Biochemist: A tyrosine on the target, dUTPase from Ligilactobacillus equi, lies against a helix of this 94-residue minibinder.

The target sequence is: MNNVDVSQILVRARRQEKKNYLVQRDFSDKEILGQAYINWQVAQADLIKAVKVAPDQLLAAYGEFLLAFARIANQRQWAYKLLLDETTIANFKNKWQAPSQSSVFLIMNQLVNKSFFSNDMEAFTHAWHIIIKFGLVELQISETELDAWIKEG

The starting binder is: DDDDEDEELRKFVKEFAKAVDADDTKKIFKLAKEFADDKKSSGLKKSKNKEIFQIFKLFKKYIKKNGGSEGFQKYLRQIVRLLQVMLEDSEDDD

A model of the two together, with the target as the first chain:
């Protein structure tokens, strides 16, 4: 059984940030962080659109959504909290129970906003677990598909 | 100074990666314990390498519970990759 290789997600996100730093040299660290949170919201909107009306774009939208989250983690120095082992992934698949898709997205927003305004690393980590569970269980994106998509970038 | 700390950390990560590649569980555990013990890592709690310290603290806990499993090796490779890229980014800041 394959697992999600979070380290490749984090490395790819760091390379993207390195390119963006050359463009964003005049912004403060706080503004760059806020932009990363806003960019995650844009990626979420793209994912929501893919879920509703563009299933052929679902894998790419989900992958970009994970990358946007990883960029926040890298800037926050919280990347280590995102690492997942096989036992954790297996538990996600066995215990997912979603009330509705809209509720899942709203809960993600609540936790991510709490992480920004309250510097709450545990809320951020909780959002990450929900994001991964949602993709693997609700969206049924296979670990193999995701791994291949991340490595192609 | 900071360059000396970075060089010592790079040497540790290289030695750690070799132990992982060799599947040398005893050496992996020894290296993780030495790094997580406070004398060699005390400066990292207060420095730019604070996240690296947290990664090794998590790793020490995980080794103790899961040493020798296949999932353990995949997780270790993730840790090593993340450490290598963090040290690479530090060099690029020069």
């Amino acid at each position: 059984m394959n697992n999600v290789d979070v380290s490749q997600i984090l490395v790819r996100a760091r390379r993207q940030e390195k390119k963006n730093y050359l463009v964003q040299r005049d912004f403060s660290d706080k503004e760059i962080l806020g932009q990363a949170y806003i960019n995650w919201q844009v990626a979420q909107a793209d994912l929501i659109k893919a879920v509703k009306v563009a299933p052929d774009q679902l894998l790419a939208a989900y992958g970009e959504f994970l990358l946007a989250f990883a960029r926040i983690a890298n800037q926050r120095q919280w990347a280590y909290k995102l690492l997942l082992d096989e036992t954790t992934i297996a538990n996600f698949k066995n215990k997912w129970q979603a009330p509705s898709q809209s509720s899942v997205f709203l809960i993600m927003n609540q936790l991510v906003n709490k992480s920004f305004f309250s510097n709450d690393m545990e809320a951020f980590t909780h959002a990450w677990h929900i994001i991964i569970k949602f993709g693997l269980v609700e969206l049924q994106i296979s670990e193999t598909e995701l791994d291949a998509w991340i490595k192609e970038g | 100074d900071d360059d000396d700390e970075d060089e010592e950390l790079r040497k540790f990560v290289k030695e750690f990666a070799k132990a992982v590649d060799a599947d040398d569980t005893k050496k992996i555990f020894k290296l993780a314990k030495e790094f997580a013990d406070d004398k060699k890592s005390s400066g990292l709690k207060k420095s730019k390498n604070k996240e690296i310290f947290q990664i090794f603290k998590l790793f020490k806990k995980y080794i103790k519970k899961n040493g020798g499993s296949e999932g353990f090796q995949k997780y270790l490779r993730q840790i090593v990759r993340l450490l290598q890229v963090m040290l690479e980014d530090s060099e690029d800041d020069d």

What surrounds that tyrosine?

Structural biologist: All the structures and outcomes here are computed, and none has been measured. That residue, target Tyr80, meets binder helix 4. Binder helix 5 crosses the target's Leu83 to Asp85 loop and its N-terminal stretch from Asp5 to Arg14.

Biochemist: Which way does affinity move with the binder changes p.Glu51Trp and p.Gln54Tyr?

Structural biologist: Downward, by prediction, relative to the starting design. In helix 4, Glu51 and Gln54 both rest against target Tyr80, and Glu51 hydrogen-bonds to the target backbone at Ala79 and Tyr80. The variant cannot be placed reliably, so crowding by the rings is only a guess.

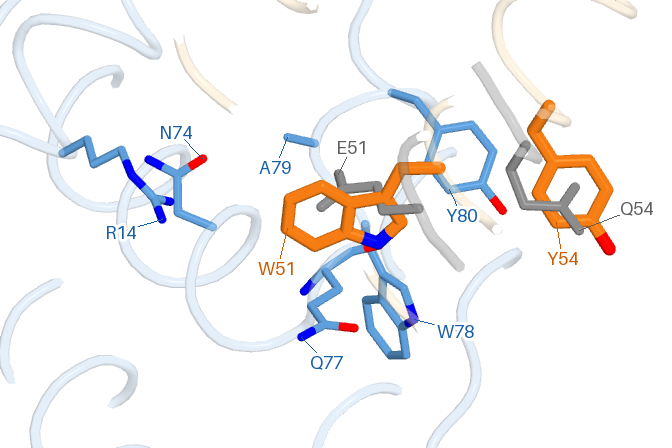
Changes p.Glu51Trp and p.Gln54Tyr, with old side chains gray, new ones orange and target residues, including Gln77 and Tyr80, blue. Here and below, any dashes link polar atoms that lie close in one sampled model; some don't hold up in repeat predictions, and the text doesn't count them.

Biochemist: Before I order p.Leu58Phe, does it hurt binding?

Structural biologist: No, it is predicted to help. Leu58 in helix 4 only grazes target Tyr80, whereas phenylalanine packs against it, plausibly because the broader ring reaches further. Binder Leu82 also gains contact with target Ala79 and Tyr80, while binder Glu51 leaves Tyr80. This becomes the reference, the best design so far, on which variants are built and judged.

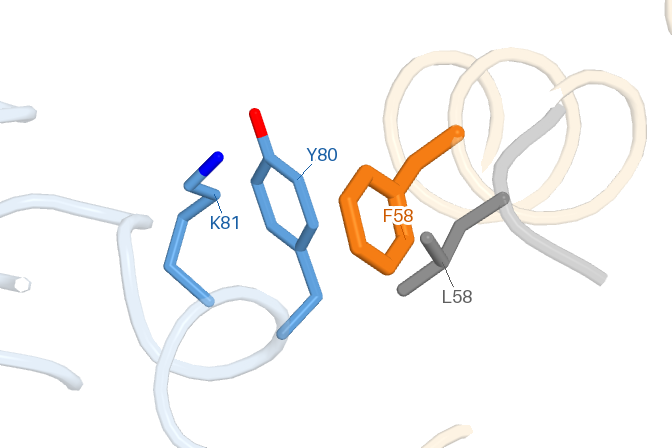
Change p.Leu58Phe beside target Tyr80 and Lys81.

Biochemist: Can you tell me whether p.Leu82Phe damages the interface?

Structural biologist: Yes, predicted binding suffers badly. Leu82 in helix 5 sits against target Ala79 and Tyr80. With phenylalanine, no trustworthy arrangement emerges; the space may be too tight for a ring.

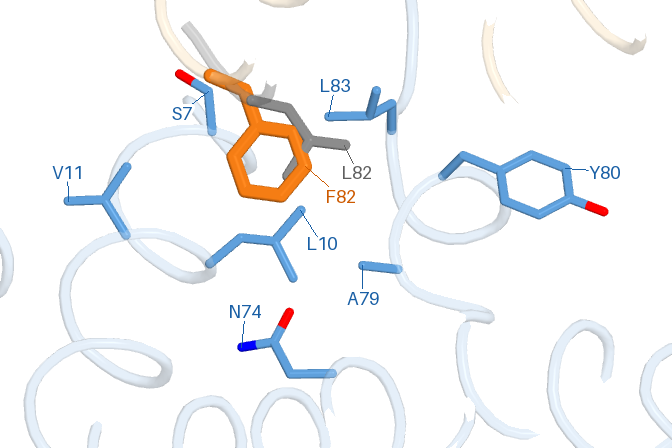
Change p.Leu82Phe among target Leu10, Ala79, Tyr80 and Leu83.

Biochemist: Sort p.Val85Asp with p.Met86Ile: stronger binder, weaker binder or no change?

Structural biologist: Stronger, as modelled, and both enter the reference. In helix 5, Val85 touches target Val11 and Arg14. Aspartate keeps the Val11 contact and adds a salt bridge to Arg14, which binder residue 86 merely brushes before and after. Charge pairing is a plausible explanation, but neither change is tested alone.

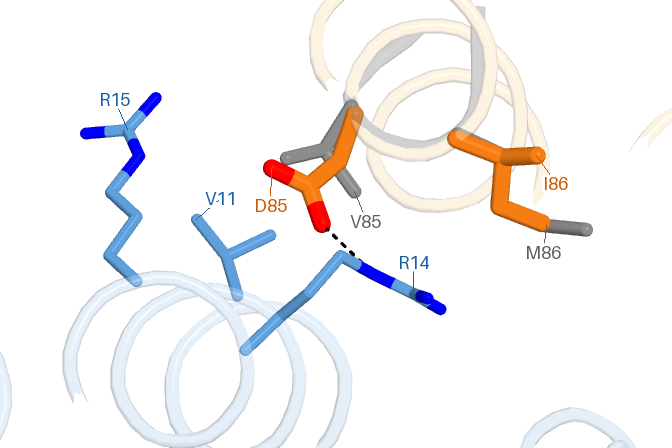
Changes p.Val85Asp and p.Met86Ile near target Val11, Arg14 and Arg15.

Biochemist: True or false: p.Gln54Ser with p.Glu88Asp costs some binding.

Structural biologist: False; predicted binding is retained, and the reference stands. Binder Gln54 by now only skims target Gln77 and Tyr80, while serine settles against Tyr80. In helix 5, Glu88 has no steady partner, and aspartate scarcely reaches target Lys18. Both positions seem peripheral.

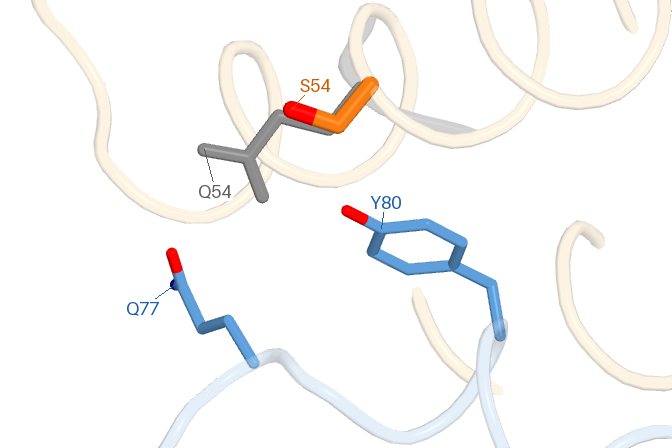
Change p.Gln54Ser beside target Gln77 and Tyr80.

Biochemist: In which direction do p.Gln78Trp and p.Asp85Met shift affinity?

Structural biologist: Sharply downward, by prediction. Gln78 in helix 5 hydrogen-bonds to the target backbone at Val6, Ser7 and Leu84. Tryptophan bonds to target Asp5 instead, and cannot both donate and accept hydrogen bonds as an amide does. Methionine touches target Val11 and Arg14 but forfeits the salt bridge. Either loss could be responsible.

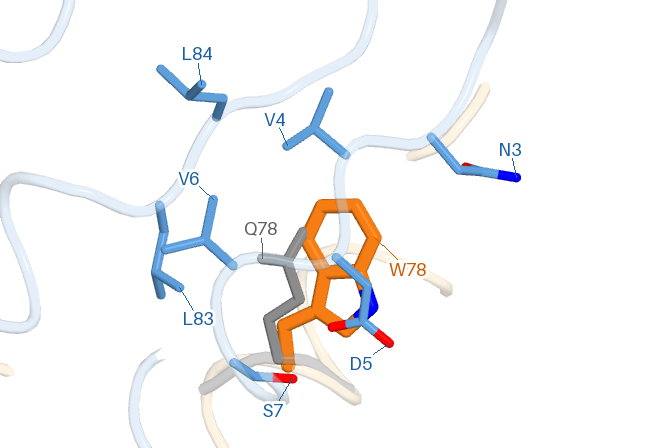
Change p.Gln78Trp among target Asp5, Val6, Ser7 and Leu84.

Biochemist: If I put p.Glu51Asn on the order sheet, does binding suffer?

Structural biologist: Yes, it is expected to weaken. Both binder side chains lie against target Gln77, so the contacts do not explain the drop.

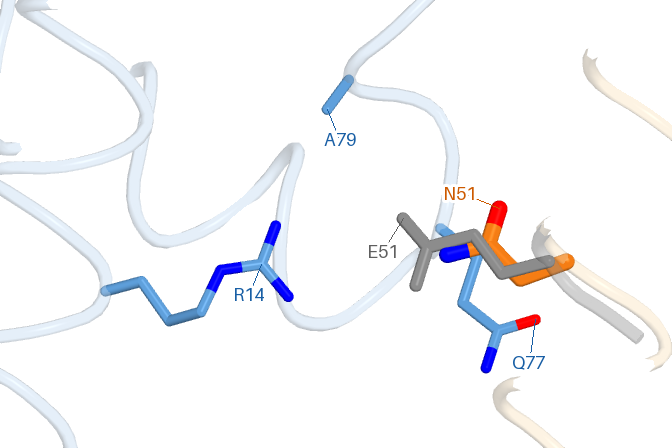
Change p.Glu51Asn near target Arg14, Gln77 and Ala79.

Biochemist: Would p.Ser47Leu with p.Leu82Arg damage the interface?

Structural biologist: Yes, modelled binding falls steeply. Ser47 in helix 4 hydrogen-bonds to target Gln77, and binder Leu82 nestles against target Ala79 and Tyr80. The variant's placement is too uncertain to describe. Putting a large charged group in a nonpolar spot could be costly, though losing the serine hydroxyl may also matter.

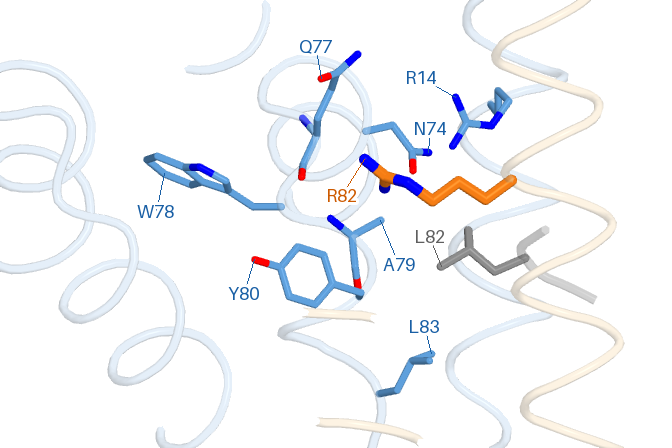
Change p.Leu82Arg, laid onto the earlier design's pose, near target Ala79, Tyr80 and Leu83.

Biochemist: Which bin takes p.Ile79Val: stronger, weaker or unchanged?

Structural biologist: Stronger in the predictions, making it the new reference. Either side chain at this helix 5 position hardly meets target Leu83. The gains lie elsewhere: binder Phe58 reaches target Lys81, and binder Phe59 reaches target Tyr80 and Leu83. Trimming a methyl group may let those rings settle closer.

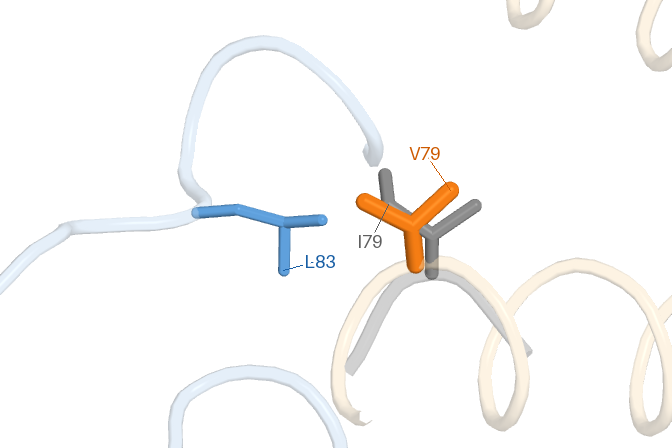
Change p.Ile79Val beside target Leu83.

Biochemist: True or false: p.Phe59Ile gives up some binding.

Structural biologist: False; computed binding is about the same. Isoleucine in helix 4 loses the ring's contacts with target Tyr80 and Leu83, and binder Phe58 leaves target Lys81. Those contacts alone therefore probably do not explain the previous gain. The reference keeps Phe59.

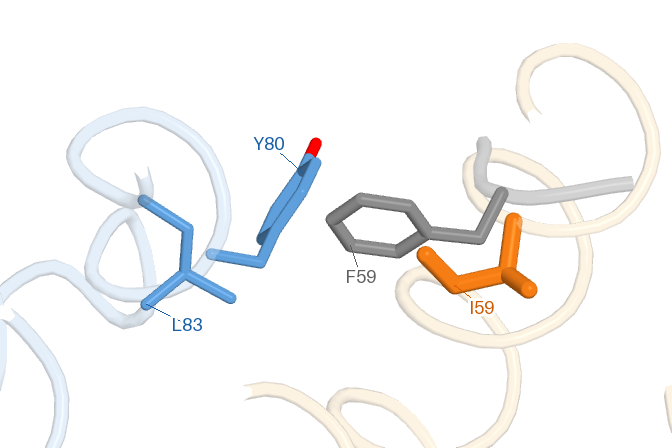
Change p.Phe59Ile near target Tyr80 and Leu83.

Biochemist: Where does affinity go with p.Gln78His and p.Arg81Phe?

Structural biologist: Far down, the predictions say. Histidine touches target Ser7 but lacks the glutamine's backbone hydrogen bonds. Phenylalanine keeps binder Arg81's packing against target Ser7, Gln8 and Val11, but loses its salt bridge to Asp5 and hydrogen bond to Ser7. Packing around target Tyr80 also thins, and new salt bridges to target Arg14 and Arg15 do not compensate. The polar network seems important, though the changes cannot be separated.

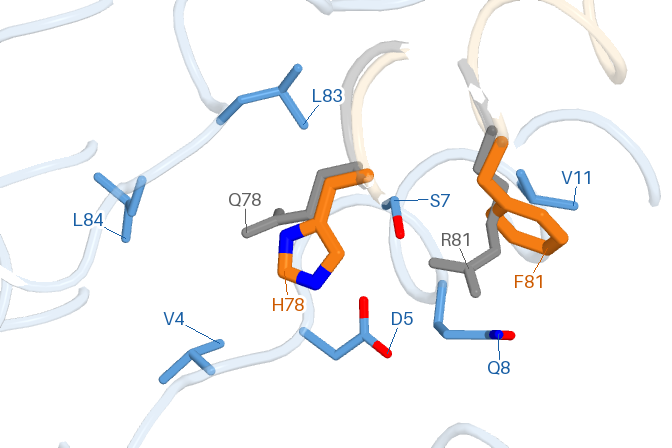
Changes p.Gln78His and p.Arg81Phe among target Asp5, Ser7, Gln8 and Leu84.

Biochemist: Before ordering p.Glu51Asn on the present reference, should I expect it to hurt?

Structural biologist: No, here it is predicted to be essentially neutral, and Glu51 stays. Both side chains again touch target Gln77. The same change is unfavorable on the earlier reference, a difference these contacts leave unexplained.

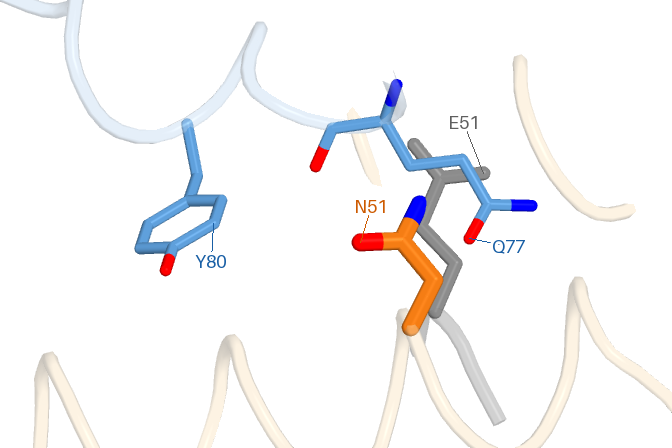
Change p.Glu51Asn beside target Gln77 and Tyr80.

Biochemist: Do p.Glu70Asn and p.Asp92Glu harm the interface?

Structural biologist: No, binding is expected to hold, leaving the reference as it is. In a binder loop, asparagine removes Glu70's glancing contact with the like-charged target Glu86. In helix 5, glutamate preserves Asp92's salt bridge to target Lys18, though not its packing. Either acid seems adequate there.

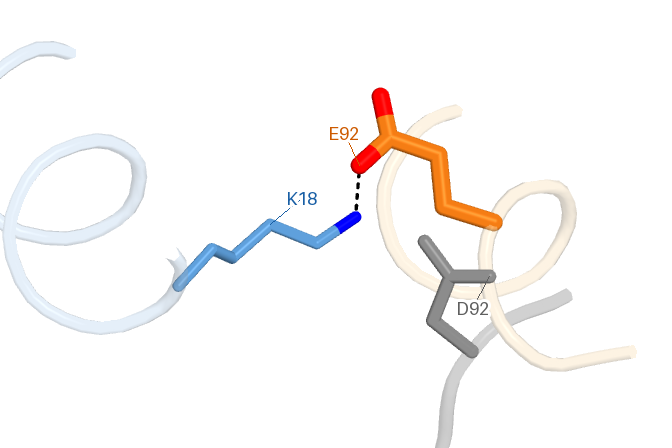
Change p.Asp92Glu beside target Lys18.

Biochemist: Stronger, weaker or no change for p.Ser47Arg with p.Asp89Ser?

Structural biologist: Stronger, as computed, and the reference takes both. Arginine keeps hydrogen bonding to target Gln77, packs against it and reaches the backbone of target Gln75. Binder Glu51 gains a hydrogen bond to Gln77 too. Meanwhile, in helix 5, serine gives up Asp89's salt bridges to target Arg14 and Lys18. Arginine's reach may outweigh that loss, but neither change is isolated.

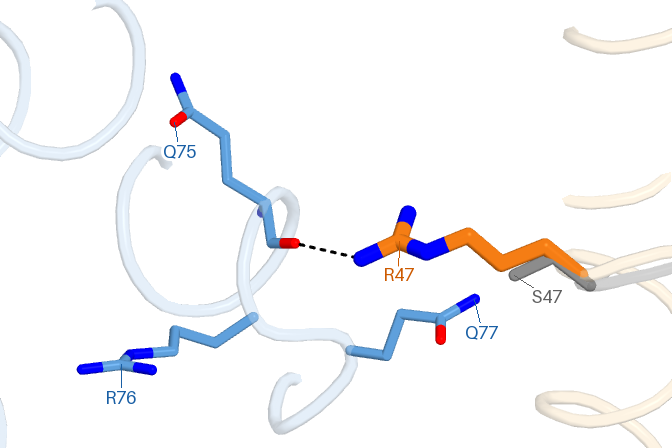
Change p.Ser47Arg near target Gln75, Arg76 and Gln77.

Biochemist: True or false: p.Glu51Phe costs the binder affinity.

Structural biologist: True, and the predicted loss is large. The ring touches target Gln77 and Tyr80 but cannot keep glutamate's hydrogen bond to Gln77. Binder Arg47 also loses its bond to target Gln75 and part of its hold on Gln77, suggesting that bulk here disturbs the neighboring polar contacts.

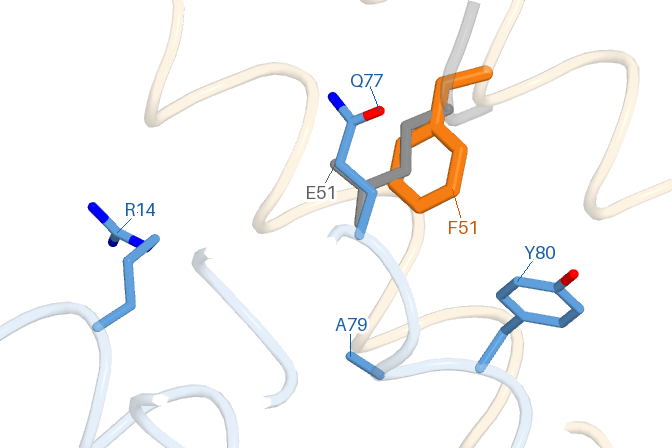
Change p.Glu51Phe among target Arg14, Gln77, Ala79 and Tyr80.

Biochemist: Which direction do you predict for p.Tyr75Phe?

Structural biologist: Neither; modelled affinity is about unchanged, so Tyr75 remains. Both rings lie against target Leu83, Leu84 and Asp85 from helix 5, which suggests the hydroxyl is dispensable.

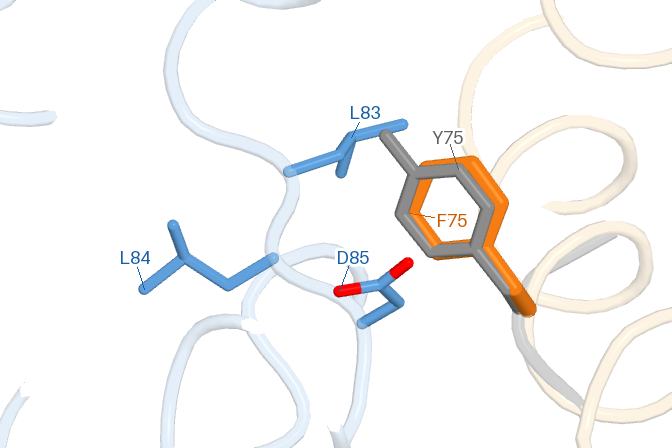
Change p.Tyr75Phe against target Leu83, Leu84 and Asp85.

Biochemist: Suppose I order p.Glu51Asn with p.Arg81Thr. Does that hurt binding?

Structural biologist: Yes, predicted binding suffers. Asparagine touches target Gln77 without glutamate's hydrogen bond. The short threonine retains only packing against target Ser7, losing arginine's bonds to Asp5 and Ser7, and binder Gln78 loses its bond to the Ser7 backbone. Given asparagine's mixed results alone, either change may contribute.

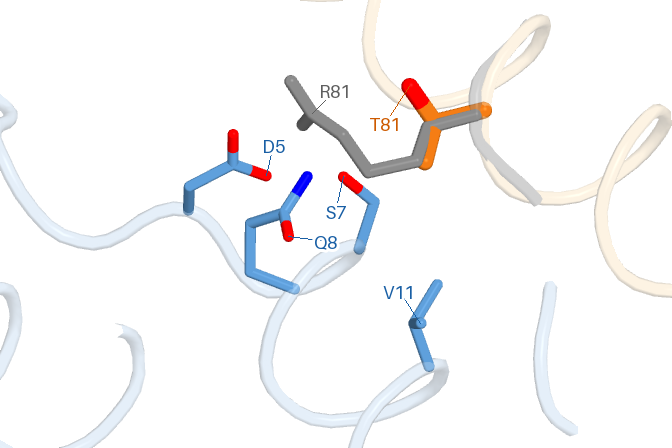
Change p.Arg81Thr near target Asp5, Ser7, Gln8 and Val11.

Biochemist: Which design comes out best overall?

Structural biologist: The one carrying p.Ser47Arg, p.Leu58Phe, p.Ile79Val, p.Val85Asp, p.Met86Ile and p.Asp89Ser. It is predicted to bind far better than the start, with a confidently modelled interface.

Its sequence is: DDDDEDEELRKFVKEFAKAVDADDTKKIFKLAKEFADDKKSSGLKKRKNKEIFQIFKFFKKYIKKNGGSEGFQKYLRQVVRLLQDILESSEDDD

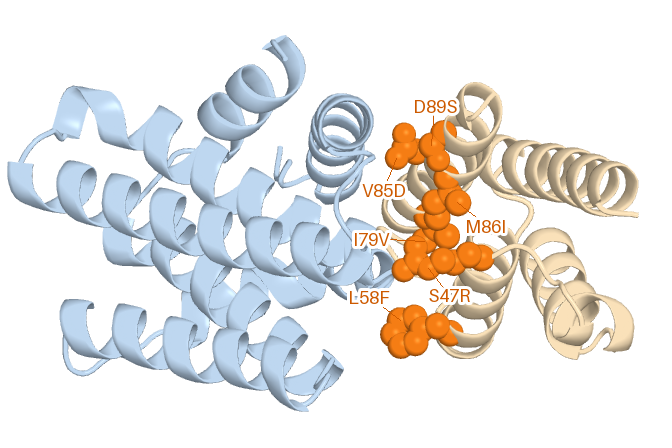
The whole final complex, with the target pale blue, the binder pale orange and side chains that differ from the start as orange spheres.

Biochemist: So what does this target want from a binder?

Structural biologist: On helix 5, the predictions favor Gln78 bonding to the target backbone, Arg81 pairing with target Asp5, and an acid at 85 facing target Arg14, although that evidence comes from paired changes. They also favor leucine at 82 and valine at 79, and accept tyrosine or phenylalanine at 75 and either acid at 92. On helix 4, they favor Phe58 against target Tyr80, with Arg47 and Glu51 hydrogen-bonding around target Gln77; binder positions 54 and 59 look more forgiving. They argue against aromatic rings at binder position 51, bulkier side chains at 82, and trading the polar bonds at 78 and 81 for packing.